Mutating a minibinder against a bacterial DUF1543 protein

The starting design was a 91-residue minibinder, built mostly of β-strands, set against a bacterial DUF1543 domain-containing protein, possibly a single domain of it.

Target sequence: MKLYMVHVGYYDLENGEGIYESHKNFFVAAQDPKEAKTRTFELEEFVNNKMHIDGIKEISSVQGYEVNLIKSENTQDGEVIGYDESKEL

Starting design: GKSLDLDVTRKAYSQTSVNGKPYPPLVFSDAKSGDRILLKVELDEYDDDDDDDDIYTFTLTFIRLDKNGNIVEKFSSKETLTKYDFDKLFQ

Predicted structure:
Amino acid sequence: MKLYMVHVGYYDLENGEGIYESHKNFFVAAQDPKEAKTRTFELEEFVNNKMHIDGIKEISSVQGYEVNLIKSENTQDGEVIGYDESKEL
Amino acid sequence: GKSLDLDVTRKAYSQTSVNGKPYPPLVFSDAKSGDRILLKVELDEYDDDDDDDDIYTFTLTFIRLDKNGNIVEKFSSKETLTKYDFDKLFQ
């Protein structure tokens, strides 16, 4: 199980004027890039906005740190830290 | 040695904007220590001028906070994504 950064693009005609491409990231837990792609395609947000994948990157080793994914028995827990608070970190 | 042991509670985590306006960082827990691990993602540059070979460079910043909210580790890496590399993965 590995963490994948999935960069996606889409054209939001209703909110983005349809003139230029909007972008966002998903971070997807998967065994390999193929599963990461499949899991991304299954996301409701991806389908509803008719997104496309611009790239996938495995985030497994960063600055000499190993990034390991441990499957949680707890299915909630998301502390949210606001944008203004994060700027001071 | 060093590791980030992310306690994964979801199949996917969404970050809603990349185009120069970072949104709240993703928050994980370290499965061994209970520390919070924040992942900030910032877009550094991209070339999207009608090219098929778009290149996106991000700075990913990992921040480990202890149970009291003190920063005990903070590091960044630059990650580059291209459509070419993506297509190559699935040939």
């Amino acid at each position: 199980m590995k963490l994948y950064m999935v960069h996606v693009g889409y054209y939001d005609l209703e909110n983005g004027e349809g003139i230029y491409e909007s972008h966002k990231n998903f971070f997807v837990a998967a065994q390999d890039p193929k599963e990461a792609k499949t899991r991304t395609f299954e996301l409701e947000e991806f389908v509803n906005n008719k997104m496309h994948i611009d790239g996938i990157k495995e985030i497994s080793s960063v600055q000499g740190y190993e990034v390991n994914l441990i499957k949680s028995e707890n299915t909630q827990d998301g502390e949210v830290i606001g944008y203004d608070e994060s700027k001071e970190l | 040695g060093k590791s980030l042991d992310l306690d994964v509670t979801r199949k996917a985590y969404s970050q809603t904007s990349v185009n120069g306006k970072p949104y709240p960082p993703l928050v994980f827990s370290d499965a061994k220590s209970g520390d919070r691990i924040l992942l900030k993602v910032e877009l550094d540059e991209y070339d999207d001028d009608d090219d098929d070979d778009d290149i996106y460079t991000f700075t990913l910043t990992f921040i480990r906070l202890d149970k009291n909210g003190n920063i005990v580790e903070k590091f960044s890496s630059k990650e580059t994504l291209t459509k070419y590399d993506f297509d190559k993965l699935f040939q």

The binder's first strand paired backbone to backbone with the target around Glu66 to Ile70, and its second with target Asn25 and Phe27. Tyr56, Phe58, Leu60 and Phe62 of its fifth strand lay across a target surface that included His7, Met5, Ile59 and Val62. Its C-terminal helix rested against target Pro33, Lys37 and Ile56.

All structures and effects here came from computational prediction, and none was measured. Each design was compared with the parent sequence, meaning the best one up to that point. Mutations always refer to the binder.

The design with R10Y, L26F and F90Y ranked worse than the parent sequence. In the binder's helix, Phe90 had lain against target Pro33, Lys34, Lys37 and Ile56. Tyrosine kept only the Pro33 packing, along with a backbone hydrogen bond to Lys37, so its hydroxyl may have suited this pocket poorly. Binder Phe26 met target Phe27 as leucine had, and Tyr10 found no lasting partner.

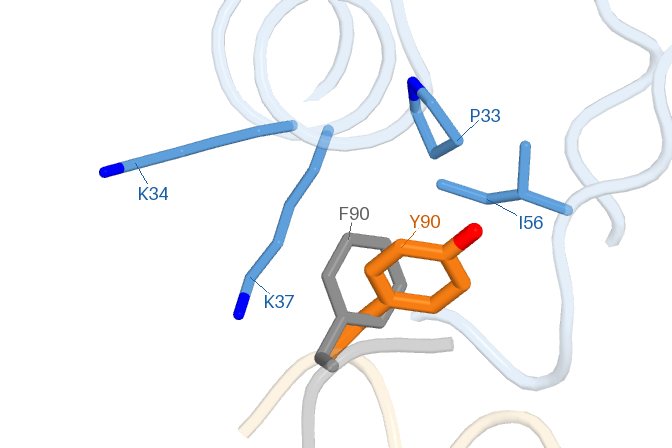
F90Y beside target Pro33, Lys34, Lys37 and Ile56, with the old side chain gray, the new one orange and the target's residues blue. Throughout, dashed lines are the polar contacts of just the one model drawn; a bond that most other predictions lack is treated as absent in the text.

S3F, S17L and F58D together were predicted to be severely damaging. Phe58, in the binder's fifth strand, had covered target Met5 and His7. Aspartate hydrogen-bonded to His7 but gave up the packing, and a charge beside methionine is a plausible cost. Binder Phe3 still touched target Glu66, and Leu17 settled against target Lys24.

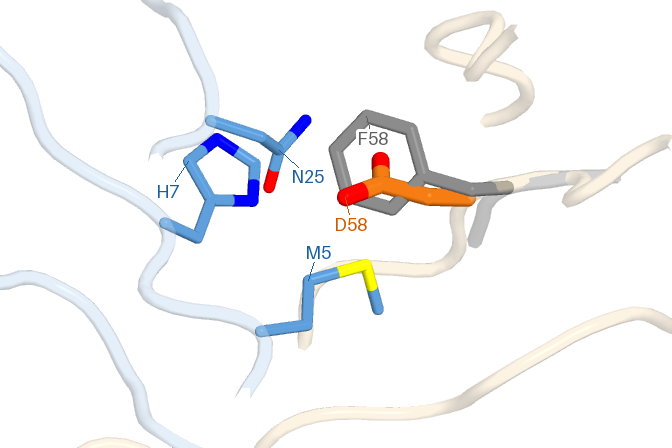
F58D with target Met5, His7 and Asn25.

With V8Q, V27I and F75A, the modelled interaction became far weaker. The complex could not be placed reliably, so only the former contacts were informative. Binder Val8 had sat on target Leu69, Val27 on target Glu79 and Ile81, and Phe75 on target Val62, Gln63 and Tyr65. Polar glutamine or tiny alanine could each have spoiled a hydrophobic contact.

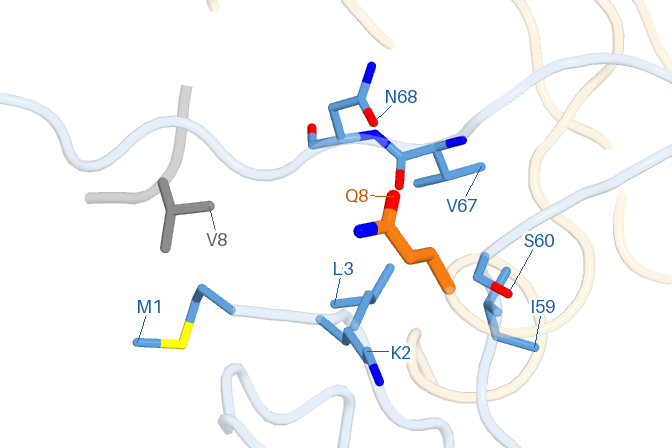
V8Q laid onto the parent's pose, with target residues including Leu3, Val67 and Asn68.

The combination S17E, V27R and F58L also ranked far worse, and its position on the target was uncertain. Arginine put a long, charged chain where binder Val27 had met target Ile81, while leucine removed the ring over target Met5 and His7. Binder Ser17 had only grazed the target.

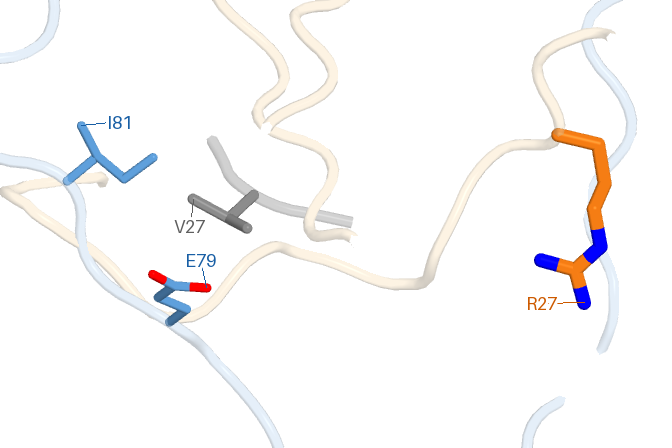
V27R superimposed on the parent's pose, beside target Glu79 and Ile81.

P24D, R36Q and K83R were predicted to be tolerated, ranking about level with the parent sequence, which was retained. Binder positions 24 and 83 were peripheral before and after. Gln36, in the fourth strand, lost the salt bridge that arginine had made with target Glu79, suggesting that this ion pair was dispensable.

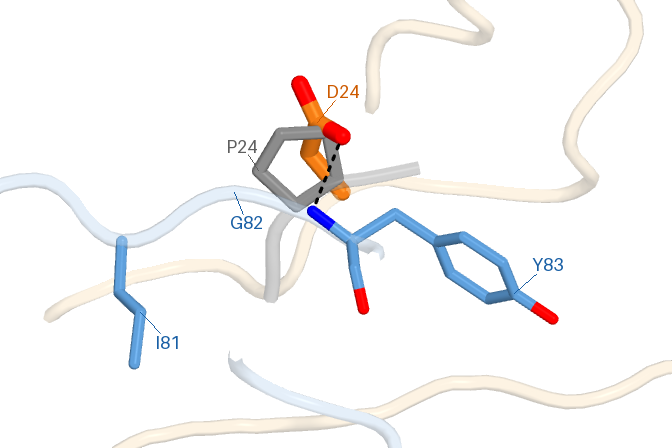
P24D near target Ile81, Gly82 and Tyr83.

Q15L, I63V and L81F were expected to hurt greatly, and no dependable complex emerged. Leu81, in the binder's sixth strand, had fitted against target Gly55, Ile56 and Lys57, where a rigid ring may have been too bulky. Valine shortened binder Ile63, which had touched target Leu89. Binder Gln15 had bonded through its backbone, so the contacts said little about that mutation.

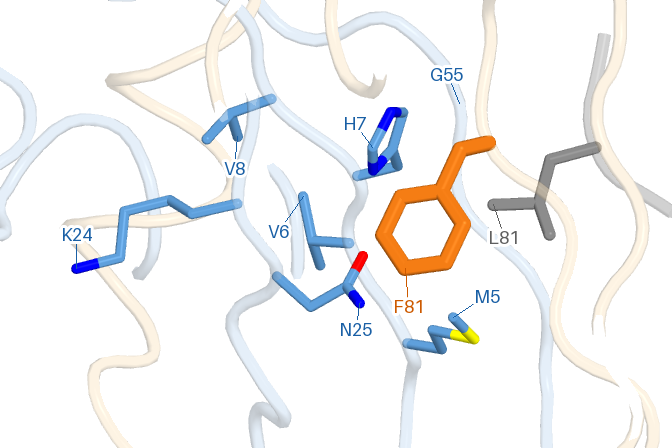
L81F placed on the parent's pose, with target residues including Met5, His7 and Gly55.

The modelled interaction weakened with L6I, R10I and F90V. Binder Ile6 preserved the first strand's backbone bonds but lost leucine's packing on target Val67 and Leu69, perhaps because isoleucine branches closer to the backbone. Val90 hardly reached the target pocket that phenylalanine had filled. Binder Ile10 gained contact with target Val28, without rescuing the design.

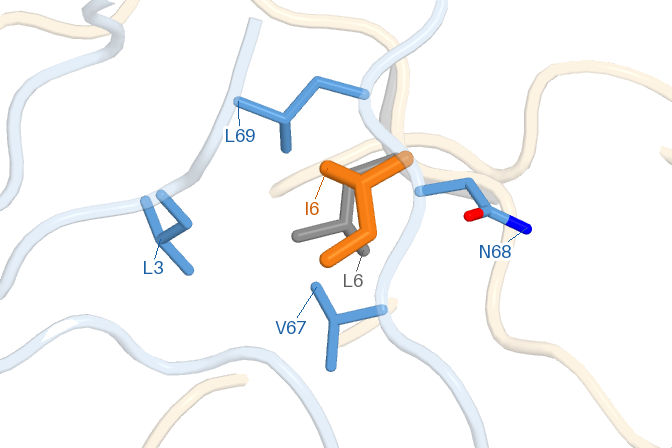
L6I with target Leu3, Val67, Asn68 and Leu69.

A design carrying K2R, S14E and F62Q ranked much worse and had no trustworthy placement. Ser14, in the binder's second strand, had lain against target Phe26 and hydrogen-bonded to Lys24, a spot that may not accommodate a larger, charged residue. Glutamine also replaced the ring of binder Phe62 on hydrophobic target Ile59 and Val62. K2R preserved the charge beside target Tyr65.

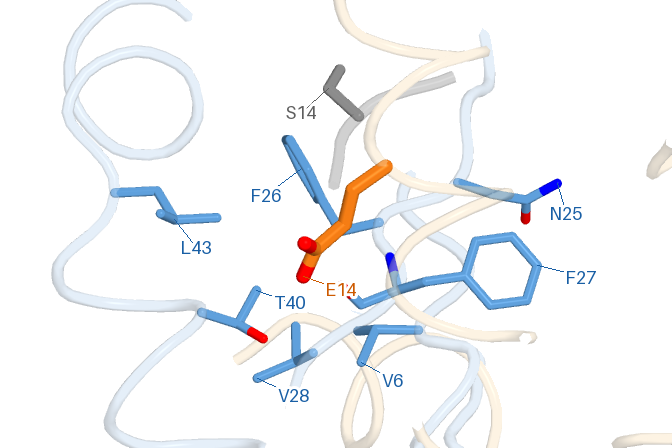
S14E overlaid on the parent's pose, with target residues including Asn25, Phe26 and Val28.

L6F, R36E and V41I were predicted to be highly damaging, leaving the binding geometry unresolved. Glutamate at binder position 36 would have faced target Glu79, turning attraction into possible repulsion. The other mutations enlarged binder side chains already resting on target Leu69 and Phe27, so crowding was another candidate.

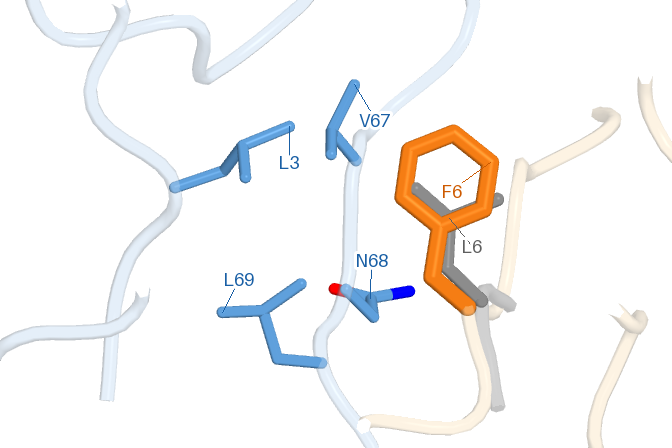
L6F drawn on target Leu3, Val67, Asn68 and Leu69.

Combining L6F with I63L and F90L made the modelled interaction much weaker. Binder Phe6 packed on target Leu3 and Leu69, but the nearby backbone bond from binder Val8 to target Ser72 disappeared, as though the ring had displaced the strand. Binder Leu63 no longer held target Leu89, and Leu90 retained only target Lys37 from phenylalanine's pocket.

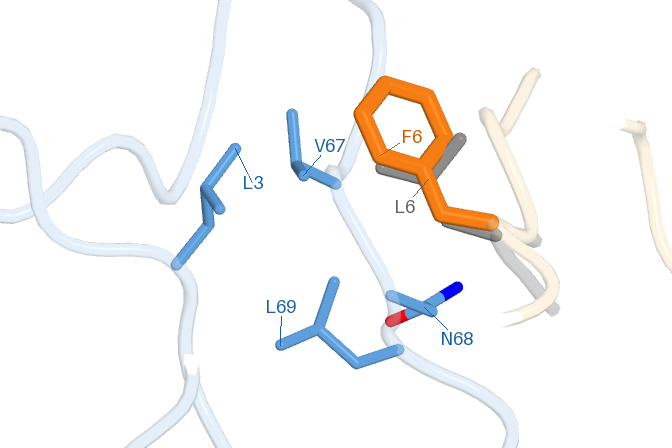
L6F among target Leu3, Val67, Asn68 and Leu69.

The Y13L, V18L and Y56N design ranked far below the parent sequence, with no clear docked arrangement. Binder Tyr56 had packed on target His7, His23 and Asp54 and hydrogen-bonded to that aspartate. Asparagine can form hydrogen bonds but lacks the reach and broad face of tyrosine. Binder Tyr13 had paired through its backbone with target Phe27, and Val18 had touched target Lys24 and Asn25.

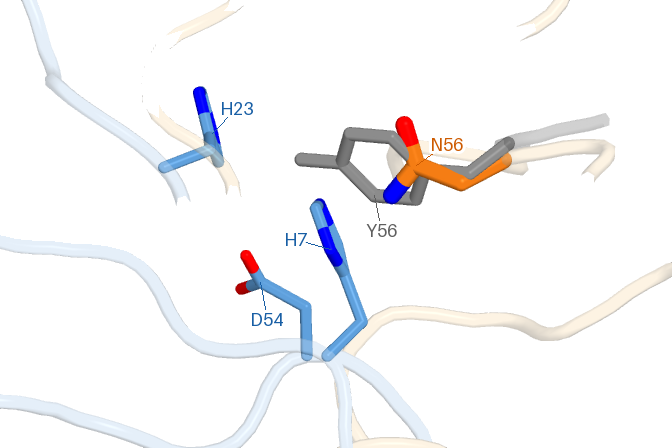
Y56N set onto the parent's pose, near target His7, His23 and Asp54.

L4R, L39D and E73L were expected to hurt badly, and the model could not settle on a complex. Aspartate in the binder's fourth strand would have put a charge against target Phe27, where Leu39 had packed. Leucine could not reproduce the hydrogen bond from binder Glu73 to target Tyr65. Binder Leu4 had contributed backbone pairing, which arginine could in principle retain.

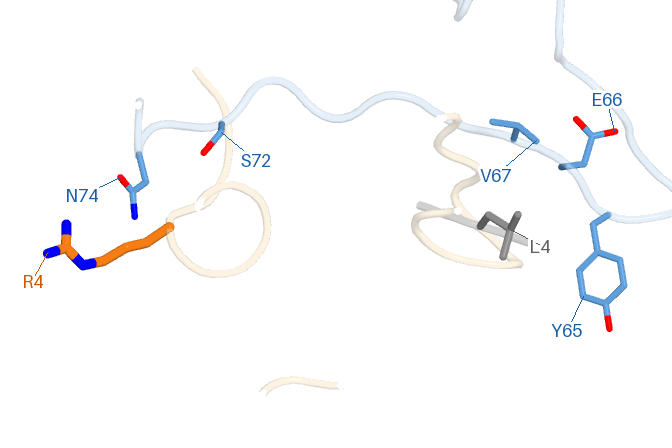
L4R mapped onto the parent's pose, with target residues including Tyr65, Glu66 and Val67.

D7A, K11P and F86Y were predicted to be advantageous, and this design became the parent sequence. Binder Pro11 kept lysine's backbone bond to target Ala29 and added packing on target Arg39. Ala7 gave up a hydrogen bond to target Ser72, while nearby binder Thr9 gained hydrogen bonds to target Asp77. Proline may have stiffened the loop, and removing Asp7's charge may have eased its approach to Asp77. In the helix, Tyr86 kept phenylalanine's contacts with target Lys37, Ile53, Gly55 and Ile56. No mutation could be credited alone.

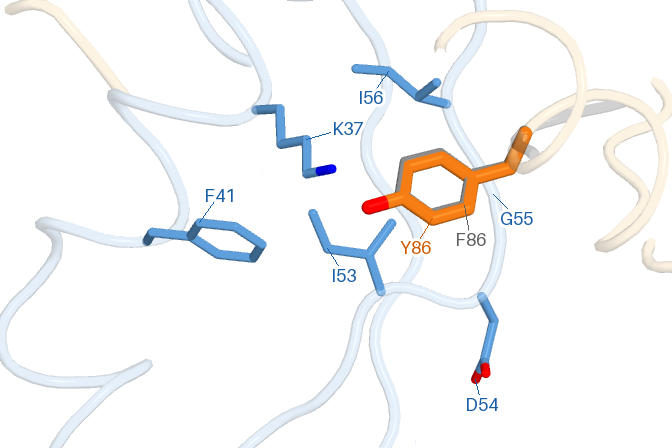
F86Y with target residues including Lys37, Ile53, Gly55 and Ile56.

Against this new parent sequence, L6K, K21Y and Y46F ranked far worse and gave no credible pose. Lysine brought a charge to the site where binder Leu6 had met target Leu69. Phenylalanine at binder position 46 lacked the hydroxyl that had presumably bonded to target His23. Binder Lys21 had rested on target Tyr83 from a loop.

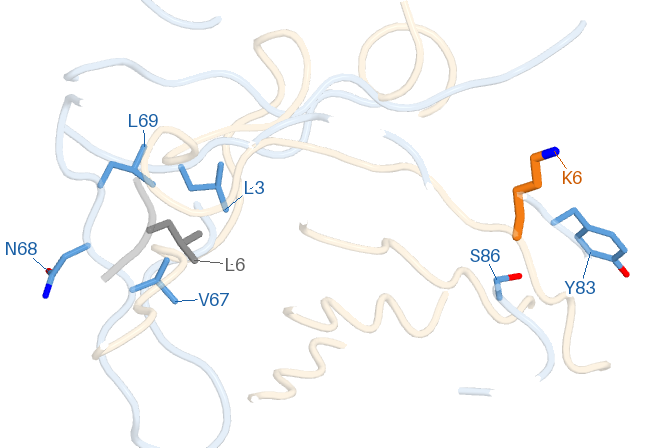
L6K laid over the parent's pose, with target residues including Leu3, Val67 and Leu69.

The modelled interaction got far weaker with A7I, L26F and S77P, and the binder's placement was doubtful. Proline removes a backbone hydrogen-bond donor and may have distorted the sixth strand, where Ser77 had touched target Val62. The other mutations added bulk at binder Ala7, which had skimmed target Ser72, and at Leu26, against target Phe27.

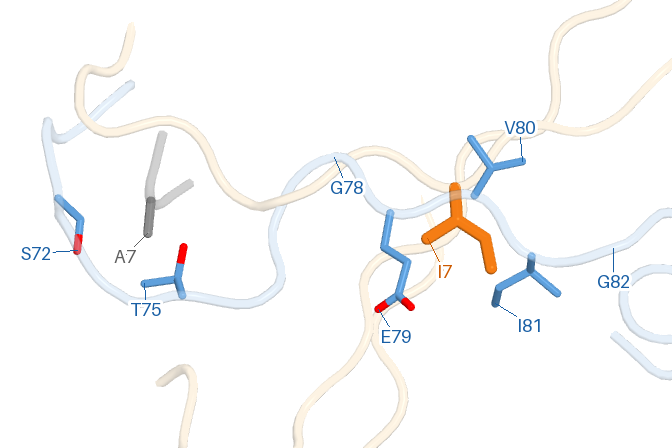
A7I shown on the parent's pose, with target residues including Ser72, Thr75 and Gly78.

A7M, F58D and L60W were predicted to be damaging. Binder Met7 packed on target Ser72, but Thr9 lost its hold on target Asp77, possibly pushed away by the longer side chain. Binder Asp58 scarcely reached target Met5 and His7, which phenylalanine had covered. Trp60 kept target Met5 and Ile59 while exchanging Phe27 for Val62, so the larger ring apparently did not make up the loss.

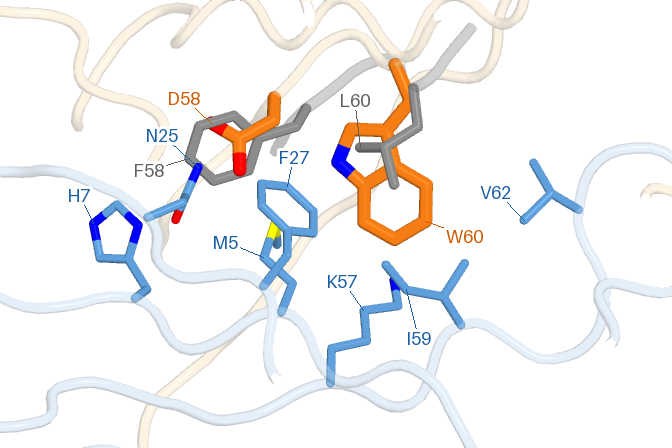
L60W and F58D with target residues including Met5, His7, Phe27, Ile59 and Val62.

T9L, V27K and L81N were expected to hurt considerably, and no reliable structure of the complex resulted. Leucine lacked the hydroxyl that binder Thr9 had offered target Asp77. Lysine put a charge by target Ile81, and asparagine made binder position 81 polar where leucine had packed on target Met5 and Ile56. Any of these could have been responsible.

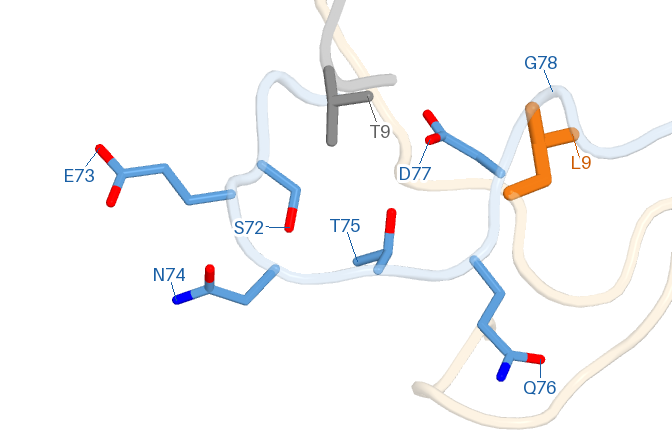
T9L transferred onto the parent's pose, with target residues including Ser72, Glu73 and Asp77.

The design with K21E, Y23S and F75L ranked better and became the parent sequence. In the binder's sixth strand, Leu75 kept phenylalanine's packing on target Val62 and Tyr65 and added Gln63, while binder Glu73 gained a hydrogen bond to Tyr65. Leucine may have fitted this patch more comfortably. Binder loop residues 21 and 23 let go of target Tyr83 and Lys24, and an unfavorable approach between the binder's Asp54 and the target's Asp54 disappeared. The separate contributions remained unknown.

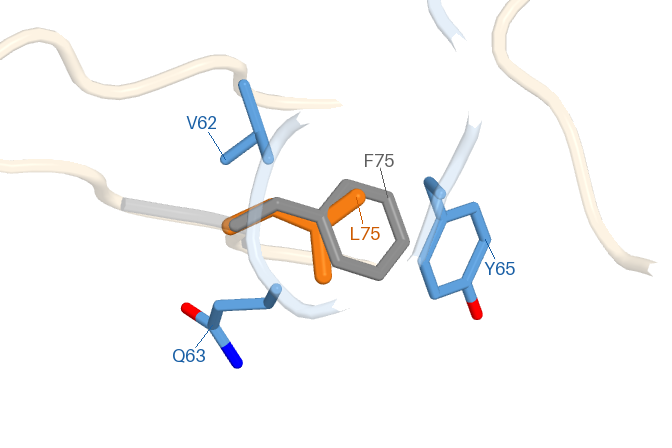
F75L against target Val62, Gln63 and Tyr65.

This was the best design overall, carrying D7A, K11P, K21E, Y23S, F75L and F86Y. It ranked far better than the start, and its interface was predicted with confidence.

Final sequence: GKSLDLAVTRPAYSQTSVNGEPSPPLVFSDAKSGDRILLKVELDEYDDDDDDDDIYTFTLTFIRLDKNGNIVEKLSSKETLTKYDYDKLFQ

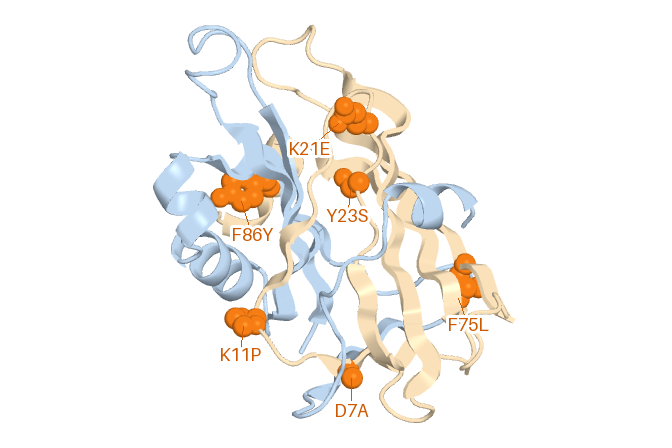
The whole final complex, with the target pale blue, the binder pale orange and side chains that differ from the start as orange spheres.

Because mutations always came in groups, the preferences at individual positions remained inferences. The predictions favored backbone pairing with target Glu66 to Ile70 and Asn25 to Ala29, supported by closely fitting hydrophobic side chains. On the binder, these were Leu6 and Val8 against target Leu69, Leu26, Leu39 and Val41 around target Phe27, Val27 on target Ile81, Leu75 by target Val62 and Tyr65, and Leu81 on target Met5 and Ile56.

They also favored aromatic rings at binder Tyr56 and Phe58 over target His7, at Phe62 on target Ile59, and at Tyr86 and Phe90 by target Lys37. Small Ala7, hydrogen-bonding Thr9 and rigid Pro11 suited the binder segment near target Asp77 and Arg39, whereas binder positions 21, 23, 24 and 36 did not appear to need their original contacts. The predictions argued against putting charges on the hydrophobic patches, shrinking the rings at binder positions 56, 58 and 90, and adding bulk at positions 6, 7, 26 and 27.